# Mutating a nanobody against the elastase inhibitor AFUEI

The target was the elastase inhibitor AFUEI from *Aspergillus*.

Target sequence: MKFSLACLLALAGLQAALADPATCEKEAQFVKQELIGQPYTDAVANALQSNPIRVLHPGDMITMEYIASRLNIQVNENNEIISAHCA

Starting nanobody, numbered sequentially rather than by an antibody scheme: EVQLVESGGGVVQPGGSLRLSCAASGFTGSILLVYWYRQAAGIERELIASISNRGVTYYVDSVKGRFTISRDNSENTMYLQMNSLRAEDTGLYYCAAIIEVYLDPDSIRRLYWGQGTLVTVSS

Predicted starting complex, target first:
Amino acid sequence: MKFSLACLLALAGLQAALADPATCEKEAQFVKQELIGQPYTDAVANALQSNPIRVLHPGDMITMEYIASRLNIQVNENNEIISAHCA
Amino acid sequence: EVQLVESGGGVVQPGGSLRLSCAASGFTGSILLVYWYRQAAGIERELIASISNRGVTYYVDSVKGRFTISRDNSENTMYLQMNSLRAEDTGLYYCAAIIEVYLDPDSIRRLYWGQGTLVTVSS
């Protein structure tokens, strides 16, 4: 049995942005380090690697369910990024 | 060292056109996201246009249909074509970019800013 976990991840990688918590964590850090204060736009969303992405506006009612691979991007009233995390 | 340098600003009459350029240099890597911001006197910079490495664009409503963002990846140069200019378009225009810089053994992603180019629309 010589097939590596890397081969299995490569197949999952074709669909994979949906299920990879490590990608989400790295991207949450990138957003917090580099994108705070920037507007969240379709171009920004297109440049991110995470899937799914949930945008949280002030006053949003959200469920408390935990999804380790979901990138949450918090924005202020002006649609500017103020934080990010995986949940 | 990564540098972004804007050019193409100037004085133009209302209804005129300008093409801004932003040249990126000093790295090995890829440009993931390009922004154009403008700053009128006495207010904060505002995002006016952006384009991703896959060509997805964003424009604020006040410039839609008049401004076009584009990029030439072979020259690491980004553009803002500004048509039908209005007095309210007057300001300092900044290029910014998210760049993934390849460093052995890893890469880094950071936001870099240019120093701005002035556009004045006056009759």

All structures and outcomes below were predicted, and none was measured.

## Trial 1: Y58L + L111H

Binder Y58, in CDR2, rested against target T41, while L111, in CDR3, touched target Q38 and hydrogen-bonded through its backbone to E34. Y58L + L111H gave a worse predicted binder. No reliable pose emerged, and neither mutation could be blamed separately.

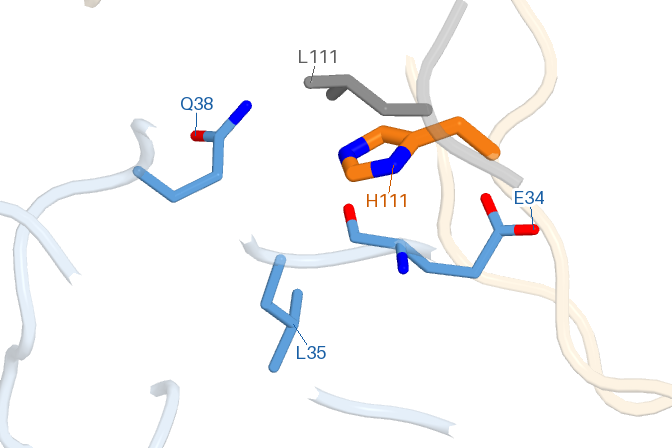
L111H, with the old side chain gray, the new one orange and target E34, L35 and Q38 blue. The close-ups each come from a single predicted structure, whose polar contacts are dashed; the text follows the consensus of the predictions, so the two can differ.

## Trial 2: I98F + L111Q

Binder I98, in CDR3, lay against target F30 and L35, and L111 met E34 and Q38. On introducing I98F + L111Q, predicted binding fell sharply. The complex could not be modelled confidently; crowding by phenylalanine and the loss of leucine were both possible causes.

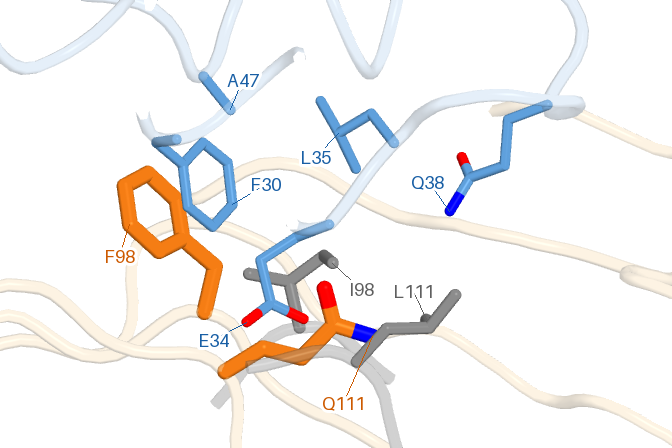
I98F + L111Q beside target F30, E34, L35 and Q38.

## Trial 3: Y58D

The ring of binder Y58 touched only target T41. Binding after Y58D was predicted to be stronger, and the variant became the incumbent. Aspartate hydrogen-bonded to target T41 and the backbone of D42 and A43, while binder V56 gained contact with A43. Target D42 begins a helix, where exposed backbone amides welcome a carboxylate. Such capping probably outweighed repulsion from D42 itself.

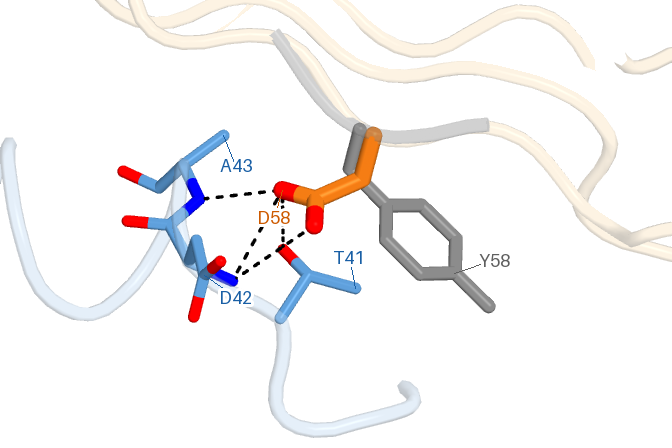
Y58D beside target T41, D42 and A43.

## Trial 4: L111Y

Binder L111 still bonded through its backbone to target E34. With L111Y, the nanobody's modelled hold loosened. No dependable pose was found, but the result suggested that the side chain mattered even where the hydrogen bond came from the backbone.

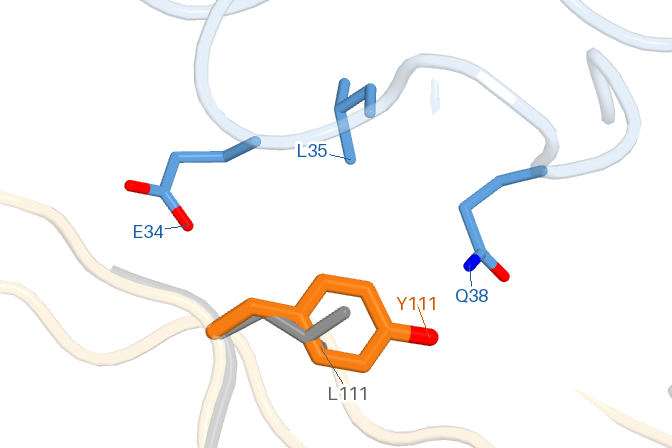
L111Y, superposed on the earlier pose, near target E34, L35 and Q38.

## Trial 5: L33Q

Binder L33, in CDR1, sat against target A43, V44 and A47. According to the model, L33Q greatly lowered affinity. The new contacts were uncertain, but this nonpolar patch would presumably offer a buried amide few hydrogen-bonding partners.

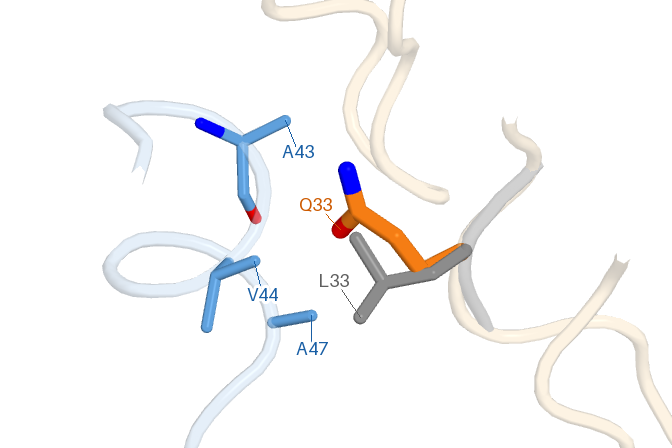
L33Q, superposed on the earlier pose, near target A43, V44 and A47.

## Trial 6: S52H + R109N

Binder S52 touched target A43 and hydrogen-bonded to N46; binder R109 leaned on F30 and formed a salt bridge with E27. S52H + R109N made a far worse predicted binder, with no trustworthy pose. Histidine may have been too bulky, and neutral asparagine could not preserve the salt bridge.

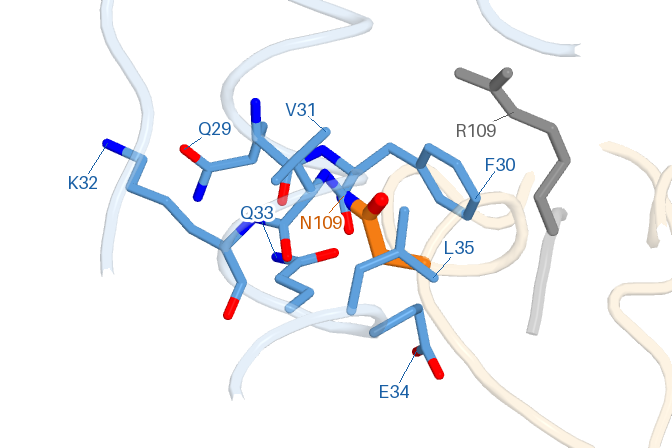
R109N, superposed on the earlier pose, near target F30, Q33 and E34.

## Trial 7: L111D

The backbone bond of binder L111 placed it beside target E34. Under L111D, computed binding dropped steeply. The pose was unresolved, although repulsion from E34 plausibly added to the cost of removing leucine.

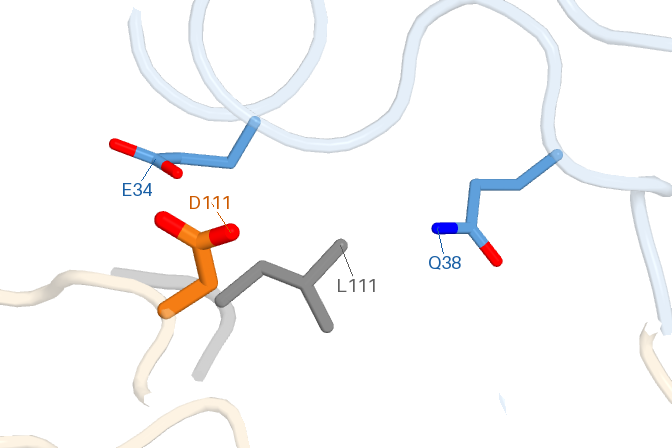
L111D beside target E34 and Q38.

## Trial 8: S50Q

Binder S50, in CDR2, hydrogen-bonded to target T41. Predicted binding after S50Q was stronger, and the mutation was carried forward. Glutamine kept that bond and packed against target T41 and A43, so its longer reach probably helped. Binder Y35 left target V44 and replaced binder Y37 in bonding to Q38, while binder D58 lost its bond to T41.

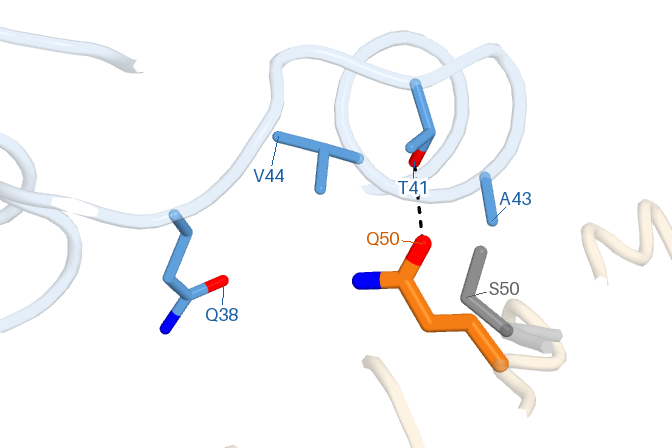
S50Q beside target Q38, T41, A43 and V44.

## Trial 9: I98V

Binder I98 spanned target F30 and L35. With I98V, the modelled hold was essentially unchanged, and the incumbent stayed. The shorter valine reached only F30, and binder S107 gained a hydrogen bond to target K26. The L35 contact thus appeared dispensable, or was compensated.

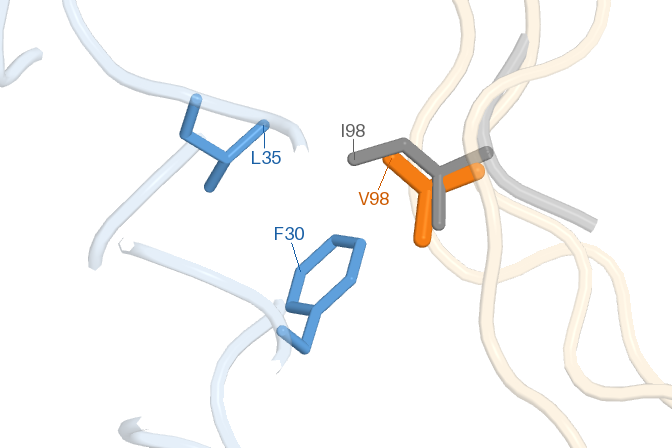
I98V beside target F30 and L35.

## Trial 10: Q50S + V56T

Binder Q50 engaged target T41 and A43, and binder V56 covered D42, A43 and N46. The model indicated that Q50S + V56T lowered affinity substantially. Serine only grazed the target, threonine kept valine's contacts, and the bond to target Q38 returned from binder Y35 to Y37. Either the lost contact at position 50 or a partly buried hydroxyl at 56 could have been responsible.

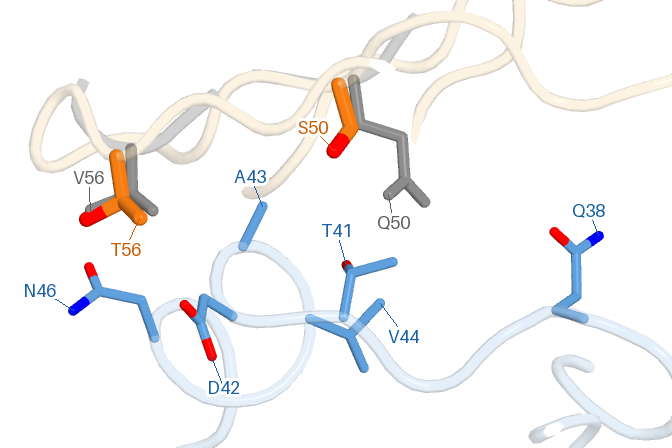
Q50S + V56T beside target T41, D42, A43 and N46.

## Trial 11: Q50S + V56H + I98V

Binder Q50 bonded to target T41, V56 lay across target D42, A43 and N46, and I98 met target F30 and L35. Q50S + V56H + I98V yielded a better predicted binder, which became the incumbent.

Serine now hydrogen-bonded to T41, histidine covered the same residues as V56, and V98 retained F30. Binder Y37 took over the Q38 bond from Y35 and touched target P39, while binder D58 bonded to the A43 backbone. The two preceding trials pointed to histidine, perhaps because its ring covered the helix more fully, but no variant isolated it.

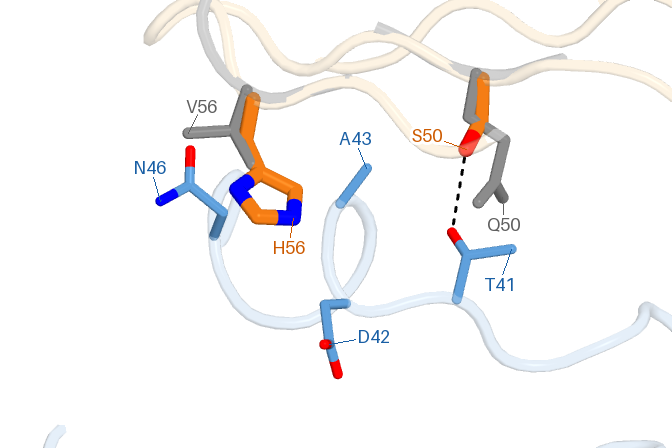
Q50S + V56H near target T41, D42, A43 and N46, with the old binder superposed on the new pose.

## Trial 12: S52D + L103I + R110W

Binder S52 nestled among target A43, N46 and A47, L103 had no consistent partner, and R110 touched target E34. With S52D + L103I + R110W, predicted binding declined sharply, leaving no credible pose. Burying a charge at position 52 or removing a positive one near E34 might have contributed.

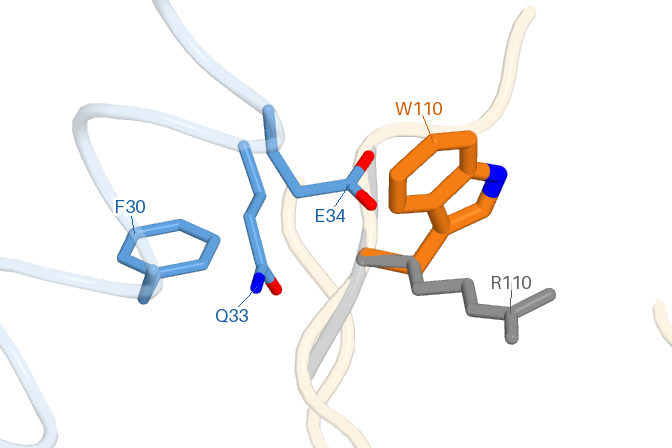
R110W, superposed on the earlier pose, near target F30, Q33 and E34.

## Trial 13: Y35M + V101I

Binder Y35 only brushed target L35, Q38, P39 and V44, and binder V101 made no lasting contact. Binding after Y35M + V101I was computed to be stronger, and both mutations entered the incumbent. Neither new residue engaged the target steadily. Binder R54 gained a hydrogen bond to the backbone of target L48 and binder Y37 left P39, but the contacts did not clearly explain the gain.

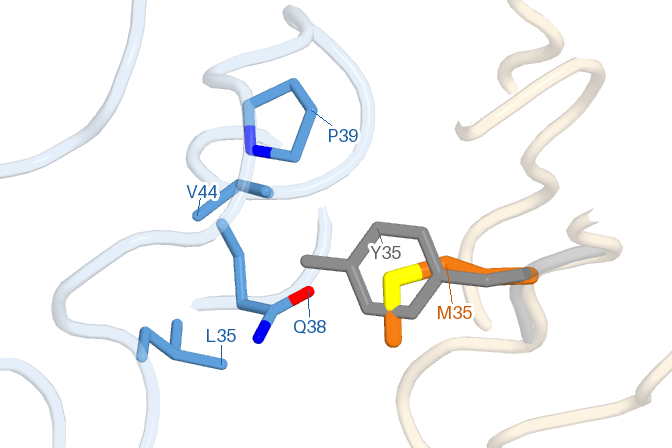
Y35M beside target L35, Q38, P39 and V44.

## Trial 14: S52R + S107I + L111Y

Binder S52 bonded to target N46, S107 skimmed target K26, and L111 met target E34 and Q38. With S52R + S107I + L111Y, the predicted hold loosened greatly and the pose became uncertain. L111Y had already been unfavorable alone, and arginine may have overfilled the serine site.

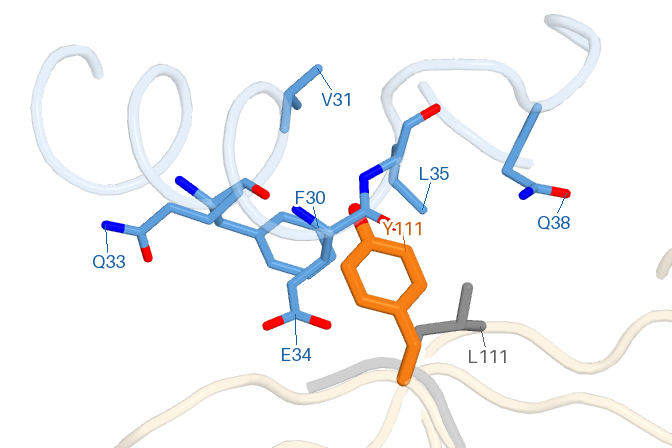
L111Y, superposed on the earlier pose, near target F30, E34, L35 and Q38.

## Trial 15: S50R + D58G + S107D

Binder S50 bonded to target T41, D58 capped the target helix at D42 and A43, and S107 scarcely reached target K26. In the model, S50R + D58G + S107D reduced affinity severely. No convincing pose remained. Glycine removed the capping carboxylate and arginine possibly crowded T41, but the three effects were not separable.

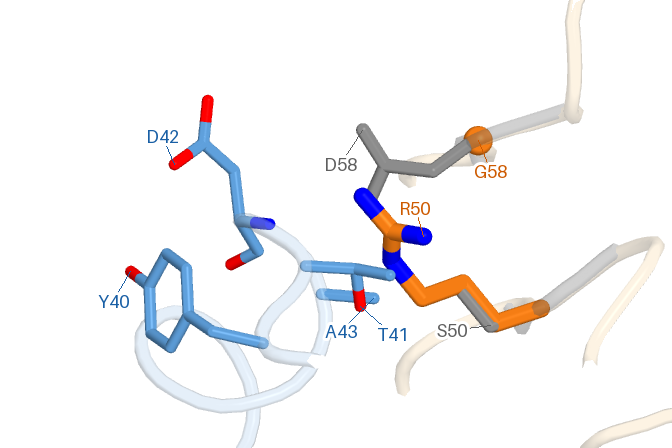
S50R + D58G, superposed on the earlier pose, near target T41, D42 and A43.

## Trial 16: L111F

Binder L111 touched target Q38 and bonded to E34. L111F produced a far worse predicted binder. Phenylalanine kept both interactions and added packing against target E34 and L35, while binder D106 gained a salt bridge with K26. However, binder S50 and R54 lost their bonds to target T41 and L48, and binder R110 left E34. The ring may have shifted the nanobody, gaining local contact at the expense of the wider fit.

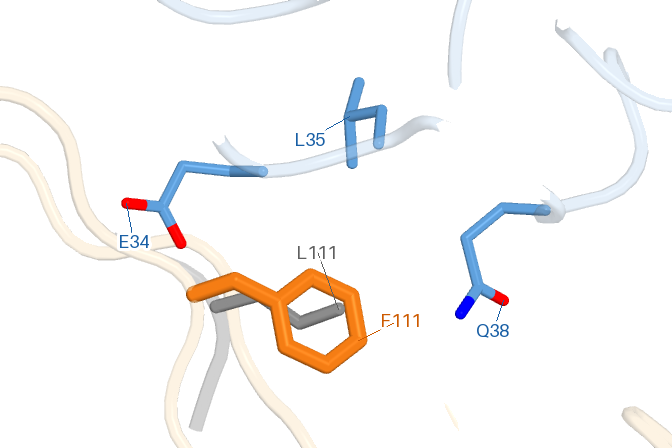
L111F beside target E34, L35 and Q38.

## Trial 17: D58Y

Binder D58 touched target T41 and bonded to the backbone of D42 and A43. Predicted binding after the reversion D58Y was much weaker. Tyrosine kept only the T41 contact, and binder S50 lost its bond to that residue. Binder H56 gained a bond to target N46 but left D42. The result supported helix capping as the aspartate's contribution.

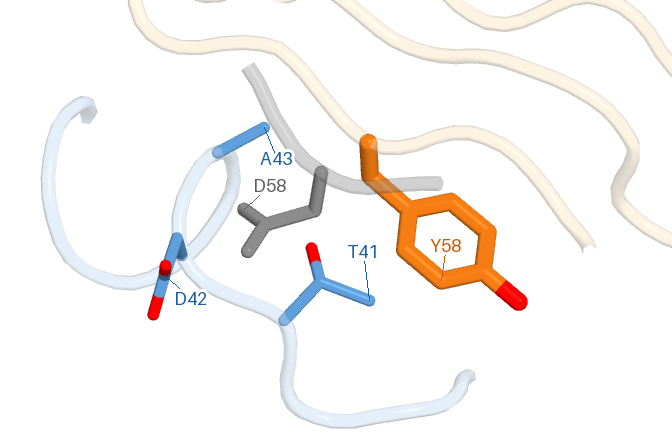
D58Y beside target T41, D42 and A43.

## Y35M + V56H + Y58D + I98V + V101I

The best design overall arose in trial 13 and was predicted to bind far better than the starting nanobody.

Final sequence: EVQLVESGGGVVQPGGSLRLSCAASGFTGSILLVMWYRQAAGIERELIASISNRGHTDYVDSVKGRFTISRDNSENTMYLQMNSLRAEDTGLYYCAAVIEIYLDPDSIRRLYWGQGTLVTVSS

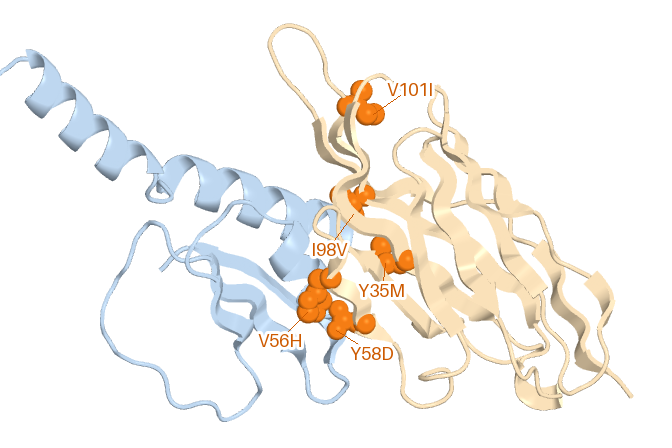
The whole final complex, with the target pale blue, the binder pale orange and side chains differing from the start as orange spheres.

The predictions most clearly favored aspartate at binder position 58, capping the target helix at D42 and A43, and leucines at 33, against A43 and V44, and at 111, beside E34 and Q38. Binder position 98 accepted isoleucine or valine against F30.

With less direct support, they favored a neutral hydrogen-bonding side chain at binder position 50 for target T41, a small serine at 52 and histidine at 56 around N46, and arginines at 109 and 110 facing E27 and E34. Binder Y37, L47 and R54 also carried contacts but were never varied.

The changes to avoid, on these predictions, were polar glutamine at binder position 33, aromatic or acidic residues at 111, and loss of the carboxylate at 58. Bulky or charged residues at 52 were also suspect, although they were tried only in combination.